The target is a CopG-family DNA-binding protein from Maricaulaceae, and the sequence used here may be just one domain of it.

Target sequence: MTLHVYPAILEGDSDAGFSVYFPDLDGCVSAGDSASEAALNAQEALALHLEGLMEEGLSVPPASDLSAIKPAPDAPEAARLLVTAYLPDPSPLNQPERTHAE

The site includes a strand running from Cys28 to Gly32, neighbouring strands that carry Glu11 and Ser19, and a helical face from Asn41 to Glu56. Loop residues such as Gly27, Asp33 and Pro76 lie around it.

The binder is a nanobody of 126 residues, numbered sequentially rather than by an antibody scheme.

Starting design: QVQLQESGGGLVQAGGSLTLSCAVSGLNFAKFIMGWFRQAPGKEREFVAAIVKSPDYSYYTDSVKGRFTISRDNAKNTVFLQMNSLKPEDTAVYYCAAGKGVSLLLLLRPEGLDYWGQGTQVTVSS

Structure prediction before any mutation:
């Protein structure tokens, strides 16, 4: 198991609901009724996104520093988060067609 | 009890326009990411468009970019898909879907979506 950590931005409030998105990971998002729920859902979304990139053989963008991420232009930031995901090691052993006849 | 109910489908000539609606009940609409998928006869269900609350961004499959617009009205618990410049290739059953955490908007499986509508038929005649 390898720990992956990416910075994320929390948006919203208790009336409108909360969302989390990852500036480094286009299309990786979550939502919830509370900041805590959105953050927990973001952990799941992060794991699915990274696993999907690895399964498709796509490059995994490196995580930015928390201070370096920039919020979307039209979306006020409510907080910044460091979101974690535990995944199986992304070792070469996870590659399809790892046989020496590749 | 969660329900997603599509409407607005029908028969339209190529080059025409339709607006699909998806009325959502039984969940806190604002906490869900909403999307549209479609399935043509004999084909797999494919991603069309999604809208995320934060940031307020929309994502589209390449074949519909510039022609389709997804939007949401949180006060009415409704998601819309404005379809312009329709082509016969757009003929399909269109499904509304909702999920809490997704990484499937551009790259991945629709299994990350928790709720699905029954679908509405769109037929584009040449």
């Amino acid at each position: 198991m390898t720990l992956h950590v990416y910075p994320a931005i929390l948006e919203g409030d208790s009336d409108a609901g909360f969302s989390v998105y990852f500036p480094d990971l286009d299309g990786c998002v979550s939502a919830g009724d509370s900041a805590s729920e959105a953050a927990l859902n973001a952990q799941e979304a992060l794991a699915l996104h990274l696993e999907g990139l690895m399964e498709e053989g796509l490059s995994v963008p490196p995580a930015s520093d928390l201070s370096a991420i920039k919020p979307a232009p039209d979306a006020p930031e409510a907080a910044r988060l460091l979101v974690t995901a535990y995944l199986p090691d992304p070792s070469p052993l996870n590659q399809p067609e790892r046989t020496h006849a590749e | 009890q969660v329900q997603l109910q599509e409407s607005g489908g029908g028969l339209v000539q190529a080059g025409g326009s339709l607006t699909l609606s998806c009325a959502v009940s039984g969940l806190n609409f604002a906490k869900f990411i909403m999307g549209w998928f479609r399935q043509a006869p004999g084909k797999e269900r494919e991603f069309v468009a999604a809208i995320v609350k934060s940031p307020d961004y929309s994502y589209y499959t390449d074949s519909v970019k510039g022609r389709f617009t997804i939007s949401r009205d949180n006060a009415k618990n409704t998601v819309f898909l404005q379809m312009n410049s329709l082509k016969p290739e757009d003929t399909a059953v269109y499904y509304c879907a909702a999920g809490k955490g997704v990484s499937l908007l551009l790259l991945l499986r629709p299994e990350g979506l928790d709720y699905w509508g029954q679908g509405t038929q769109v037929t584009v005649s040449s």

All structures and outcomes here are computed, not measured, and real binding may differ. Each mutant is built from the best design so far, called the parent, and compared with it.

## Mutant 1

Q: What does K31N do in the binder's CDR1?

A: Predicted affinity rises, and this mutant becomes the parent. The starting design has no reliable placement on the target. With Asn31 the nanobody settles into one, and the new residue rests against target Gly32 and Asp33, hydrogen bonding to the aspartate. A short, neutral amide plausibly suits this polar spot, though there are no earlier contacts to compare.

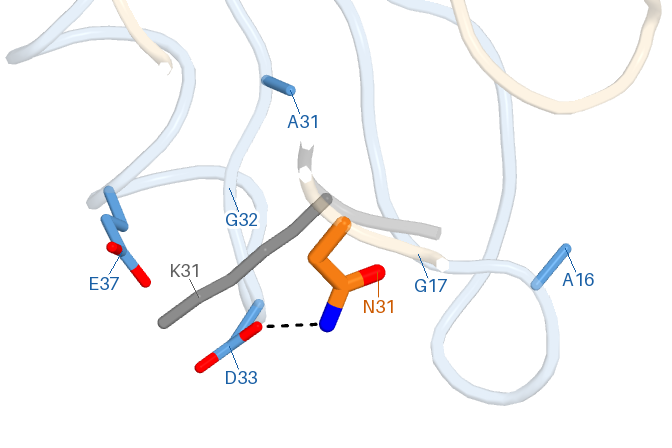
K31N near target Gly32, Asp33 and Glu37, with the old side chain gray, the new one orange and target residues blue. These views use one predicted model apiece and draw its polar contacts as dashes; only those that persist from model to model count as bonds in the text.

## Mutant 2

Q: How do A30G in CDR1 and S103L and L104M in CDR3 fare together?

A: The mutant is predicted to bind worse and is dropped. In the parent, Ala30 only brushes target Ala16. Ser103 sits against target Leu48 and His49, hydrogen bonding to the histidine, and Leu104 pairs its backbone with target Gly27. The model cannot place the mutant confidently, and this comparison cannot say which change is responsible.

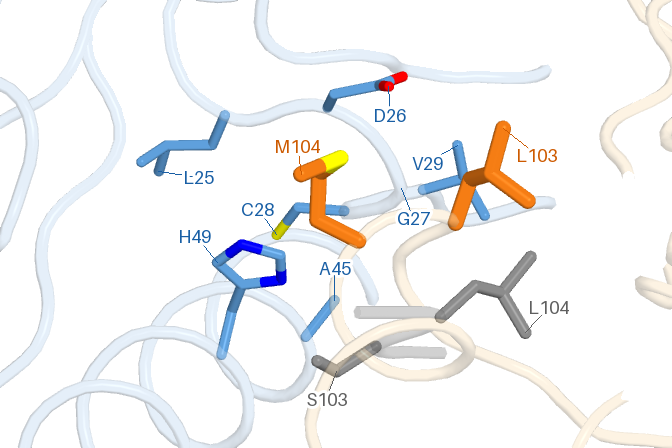
S103L and L104M laid onto the parent's pose, near target Gly27, Val29 and His49.

## Mutant 3

Q: What about L104I, which swaps leucine for its isomer?

A: The predicted effect is negative, so Leu104 stays. The leucine lies against target Gly27 and shares a backbone hydrogen bond with it, whereas the isoleucine mutant has no dependable pose. Isoleucine branches closer to the backbone but is similarly hydrophobic, and the contacts do not explain the loss.

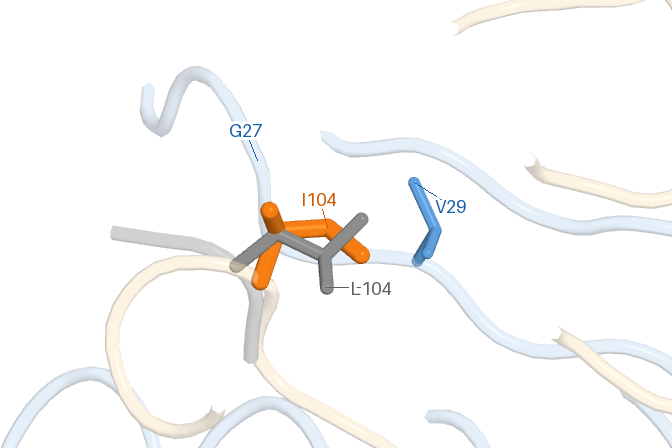
L104I beside target Gly27 and Val29.

## Mutant 4

Q: What happens with N31Y, V52T and L105V, one change in each CDR?

A: By the model, this mutant is less likely to bind, and the parent stands. Its placement becomes uncertain. The changes remove the asparagine that bonds to target Asp33, add a hydroxyl where Val52 meets target Val29, and shorten the leucine that reaches target His49 and Leu53. Any of them could contribute.

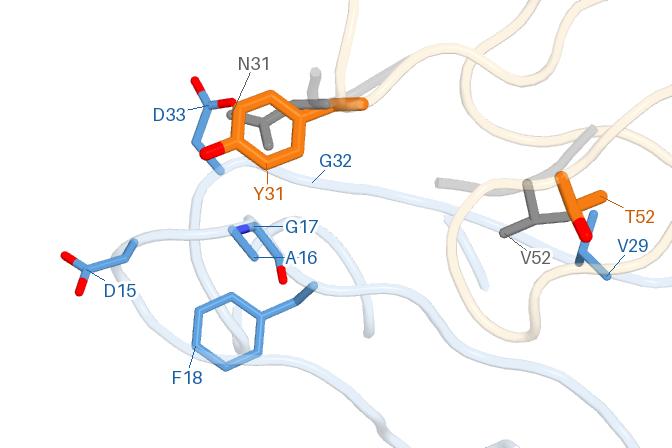
N31Y and V52T with target Ala16, Val29, Gly32 and Asp33.

## Mutant 5

Q: What does S103L do on its own?

A: It is predicted to be very harmful and is discarded. Ser103 tucks against the target helix at Leu48 and His49, and with leucine no convincing pose remains. Leucine is bulkier and cannot make the side-chain hydrogen bond to His49, so the position probably needs a small residue, a polar one, or both.

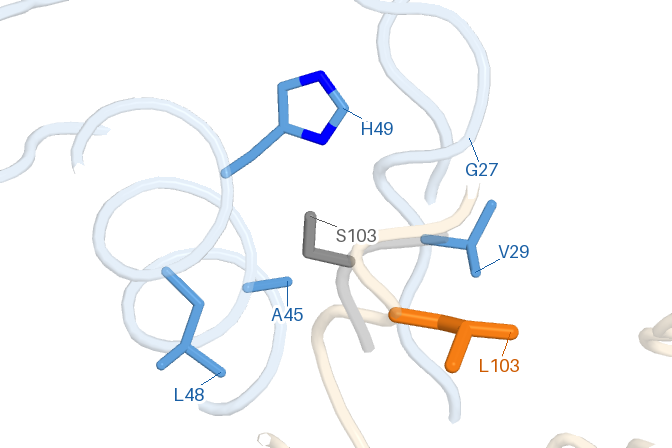
S103L laid onto the parent's pose, near target Ala45, Leu48 and His49.

## Mutant 6

Q: How does G101D, in CDR3, compare with the parent?

A: Predicted affinity falls, and glycine stays. Gly101 grazes both the target strand, at Val29 and Ser30, and the helix, at Asn41, Ala45 and Leu48. The aspartate mutant cannot be placed with confidence. The likely reading is that this gap leaves little room for a side chain, and burying a charge there would add to the cost.

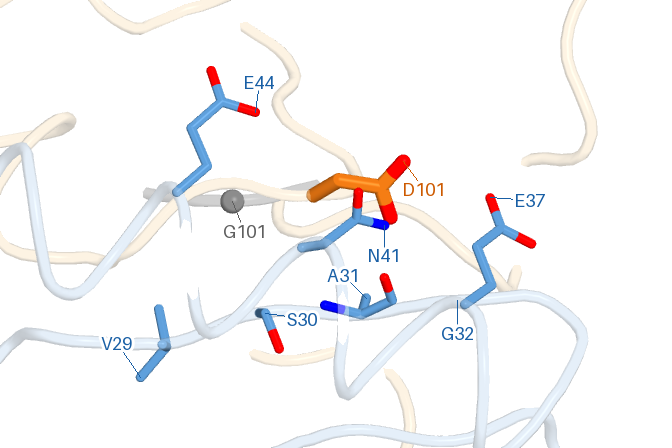
G101D laid onto the parent's pose, among target Val29, Ser30, Asn41 and Glu44.

## Mutant 7

Q: What is the effect of L104Q?

A: The mutant is predicted to bind far worse and is set aside. Leu104's backbone bond and packing with target Gly27 give way to an uncertain pose. Glutamine has the same backbone groups, so the side chain presumably matters: a polar amide may cover the exposed glycine less well than a hydrophobic group.

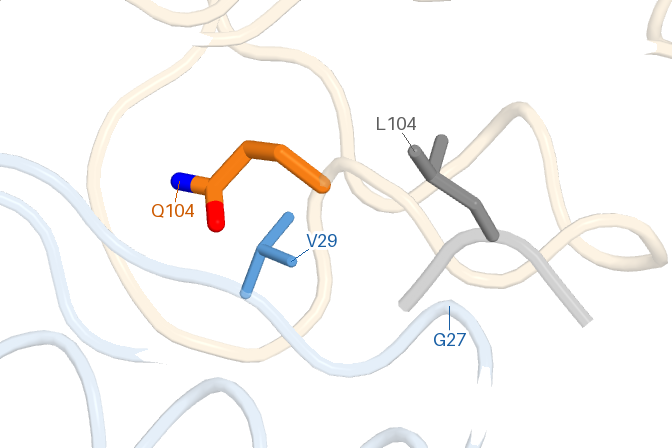
L104Q laid onto the parent's pose, beside target Gly27 and Val29.

## Mutant 8

Q: What do A30S, K100R and L105N do as a set?

A: The predicted effect is positive, and all three carry forward. In CDR3, Arg100 keeps the lysine's backbone bond to target Ala31, its contact with Asn41 and its salt bridge to Glu37, but loses the bridge to Asp33. Asn105 still touches target His49 and gives up Leu53, which binder Leu108 now covers. Binder position 30 goes from brushing target Ala16 to no steady contact. No single change clearly accounts for the gain.

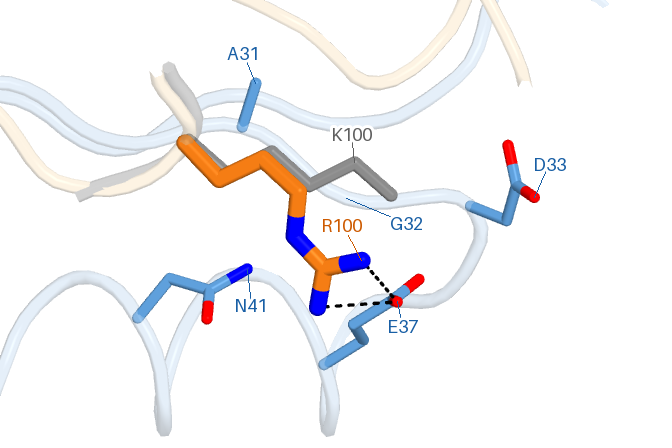
K100R with target Ala31, Asp33, Glu37 and Asn41.

## Mutant 9

Q: And the CDR3 changes R100L, N105L and L113I?

A: Together they are predicted to be harmful, so none is kept. Leu100 retains the backbone bond to target Ala31 but loses arginine's salt bridge to Glu37 and contact with Asn41, suggesting that this acidic patch prefers a positive charge. Position 105 moves from target His49 to Asp26 and Gly27, while position 113 stays off the interface. Binder Leu107 and Leu108 also lose contacts around the end of the helix, although Leu106 picks up target Leu53.

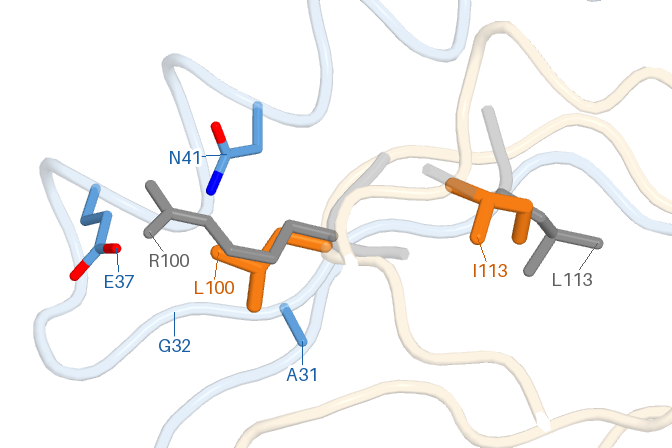
R100L and L113I, with target Ala31, Glu37 and Asn41.

## Mutant 10

Q: What comes of Y57P in CDR2 with G101T and N105D in CDR3?

A: Predicted affinity falls sharply, and the parent is unchanged. Tyr57 hydrogen bonds to target Glu11 and reaches Ala75, whereas proline has no donor and hardly meets Glu11. Thr101 presses on target Glu44 and Ala45 where glycine only grazed the helix, and Asp105 loosens the contact with His49. Binder Leu108 comes off the helix, perhaps because the loop is displaced. New contacts from binder Leu106 to target Leu58, and Arg109 to Glu56, do not compensate.

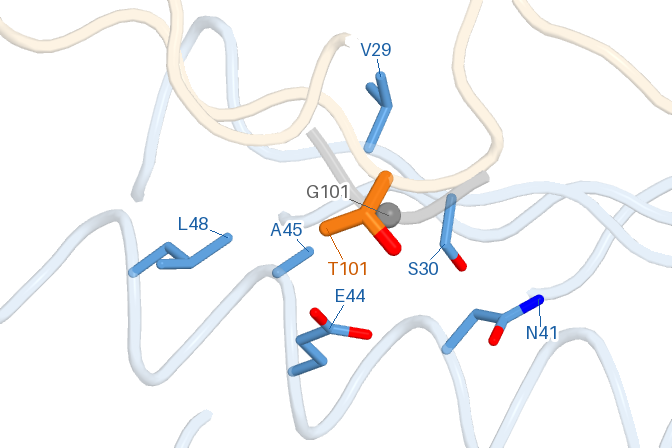
G101T among target Val29, Asn41, Glu44 and Ala45.

## Mutant 11

Q: How does the model treat N31E in CDR1 with P55Y and Y57T in CDR2?

A: It finds the mutant more likely to bind, making it the new parent. Pro55 has no steady contact, but Tyr55 lays its ring on target Ala75 and Pro76. The smaller Thr57 leaves Ala75 and keeps a hydrogen bond to target Glu11. Binder Val102 replaces Val52 against target Val29.

Glu31 looks less comfortable, losing the hydrogen bond to target Asp33 and bringing a negative charge close to both Asp33 and Glu37. The new aromatic contact may outweigh that, but the changes are not tested separately.

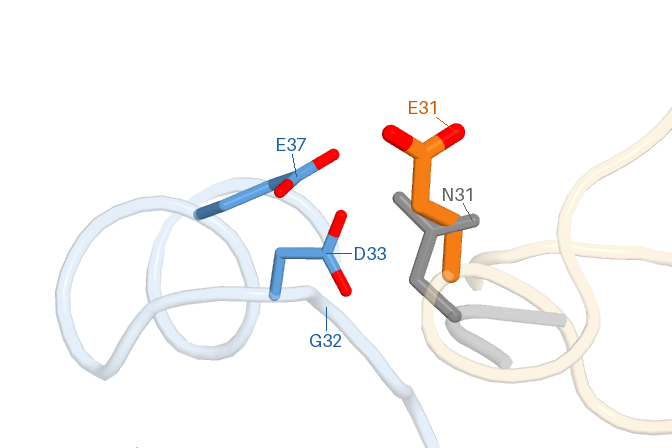
N31E near target Gly32, Asp33 and Glu37.

## Mutant 12

Q: What follows from I33V in CDR1 plus L104Y and L107T in CDR3?

A: The mutant is predicted to bind better and takes over as parent. Val33 holds on to target Val29 and Ser30 but no longer reaches Ala31. Tyr104 keeps leucine's backbone bond and packing with target Gly27. Thr107 only skims target Glu56 and Leu58, where leucine sat against Leu58. Binder Ser54 gains contact with target Glu11, but these shifts offer no clear reason for the improvement.

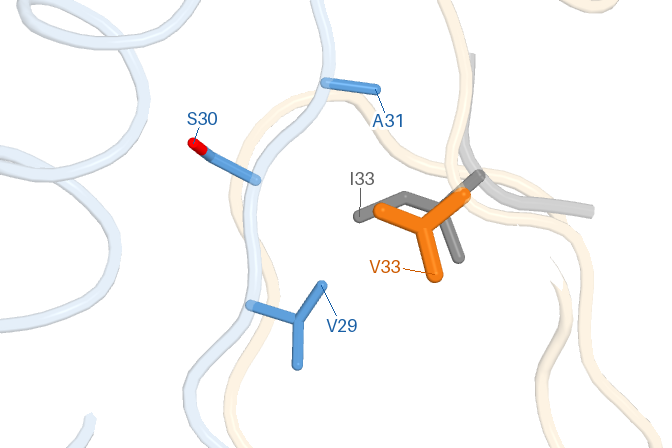
I33V against target Val29, Ser30 and Ala31.

## Mutant 13

Q: What does V52S, alone in CDR2, do?

A: The predicted effect is strongly negative, so valine stays. In this parent Val52 rests on target Ser19, and with serine the model loses confidence in the pose. The earlier mutant containing Thr52 also lost its pose, so a nonpolar side chain probably helps here, either by covering the target strand or by supporting CDR2.

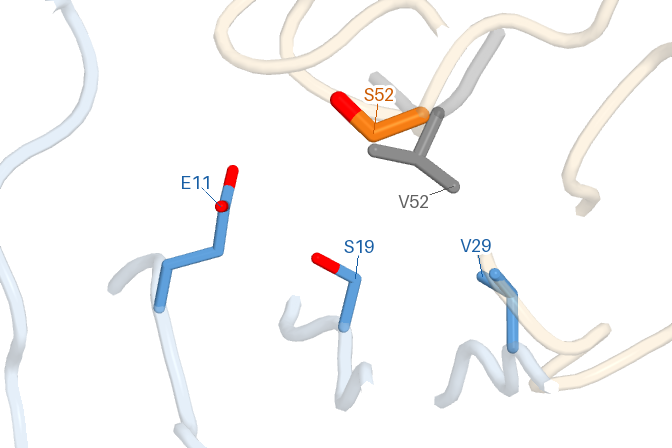
V52S laid onto the parent's pose, near target Glu11, Ser19 and Val29.

## Mutant 14

Q: How about F32Y, Y55D and Y104T, spread over the three CDRs?

A: This mutant is much less likely to bind, by the model, and is dropped. Binder position 32 just grazes target Ala31 either way. Asp55 loses tyrosine's contacts with target Gly12 and Pro76, and Thr104 touches target Gly27 without the backbone bond. Binder Ser30, Ser103 and Leu108 lose target Asp33, Leu48 and Gly52 respectively. The interface seems to loosen broadly, despite a new salt bridge from binder Arg109 to target Glu55.

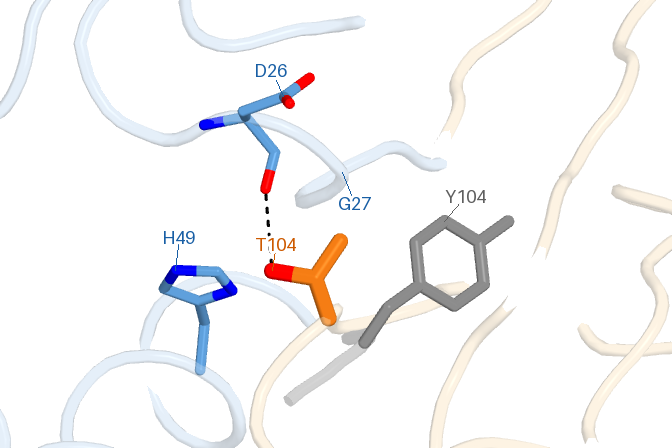
Y104T near target Asp26, Gly27 and His49.

## Mutant 15

Q: What happens when V33Q, S54M and G101Q lengthen three side chains?

A: Predicted affinity drops steeply, with no trustworthy pose, and the parent stands. In the parent, Val33 lies on target Val29 and Ser30, Ser54 hydrogen bonds to target Glu11 and Ser19, and Gly101 sits between strand and helix. Methionine lacks serine's hydroxyl, and the glutamines may crowd their sites, but their shares cannot be separated.

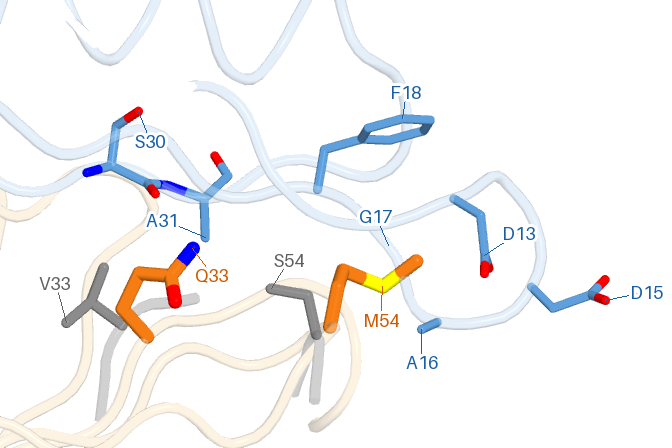
S54M and V33Q laid onto the parent's pose, near target Ala16, Phe18, Ser30 and Ala31.

## Mutant 16

Q: What is the result of S54I and Y55F in CDR2 with L108F in CDR3?

A: They are predicted to be very harmful together and are not kept. Ile54 touches target Ala16 instead of bonding to Glu11 and Ser19. Phe55 keeps target Pro76 but loses Gly12, while Phe108 meets target Gly52 and Glu56 as leucine does. Binder Tyr104 gains target Val29, but Ser30, Val52 and Lys53 of the binder each lose a contact. Losing Ser54's hydrogen bonds is a plausible cause, though it is not isolated.

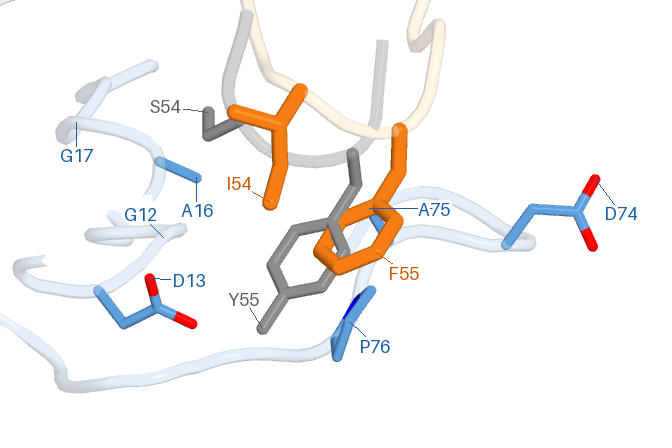
S54I and Y55F near target Gly12, Ala16, Ala75 and Pro76.

## Mutant 17

Q: What does Y104I do in the current parent?

A: It is predicted to be helpful and is kept. Ile104 preserves the backbone bond and packing with target Gly27, while binder Asn105 and Leu108 gain contact with target His49. The smaller side chain may let CDR3 settle against the helix. Isoleucine fared worse than leucine here in mutant 3, but both the surrounding sequence and the residue being replaced now differ, so a result need not transfer between parents.

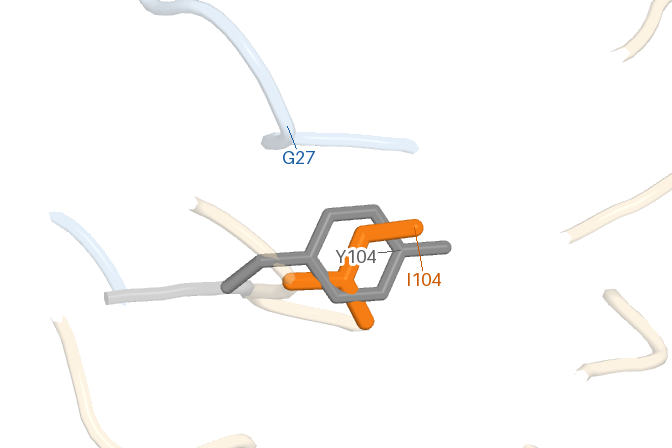
Y104I beside target Gly27.

## What the target wants

Mutant 17 is the best design overall. It has a confident modelled interface and is predicted to bind far better than the start, from which it differs by A30S, K31E, I33V, P55Y, Y57T, K100R, L104I, L105N and L107T.

Final design: QVQLQESGGGLVQAGGSLTLSCAVSGLNFSEFVMGWFRQAPGKEREFVAAIVKSYDTSYYTDSVKGRFTISRDNAKNTVFLQMNSLKPEDTAVYYCAAGRGVSINLTLRPEGLDYWGQGTQVTVSS

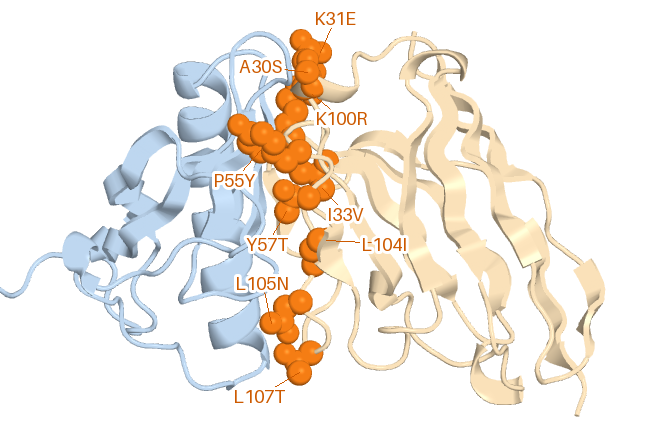
The whole final complex, with the target pale blue, the binder pale orange and side chains that differ from the start as orange spheres.

The predictions favor a binder that pairs its backbone with the target strand and the loop just before it. Binder Ser30, Arg100, Val102 and Ile104 bond to target Gly32, Ala31, Val29 and Gly27 respectively. Along this stretch, the favored designs have a positive charge at binder position 100, glycine at 101 and a largely hydrophobic residue at 104, with the best choice depending on context. Facing the helix, they use a small hydrogen-bonding serine at 103 for target His49 and a hydrophobic residue at 108 over Gly52 and Leu53.

In CDR2, the predictions favor nonpolar Val52, hydroxyls at 54 and 57 for target Glu11, and an aromatic ring at 55 against target Ala75 and Pro76, although only position 52 is tested alone. Binder Glu31 remains next to the like-charged target Asp33, so its presence is no evidence that an acid is preferred there.

The clearest things to avoid, by the model, are serine at binder position 52, aspartate at 101, leucine at 103 and glutamine at 104. Mutants with combined changes also caution against other side chains at 101 and against trading the polar contacts at 54 and 100 for hydrophobic bulk.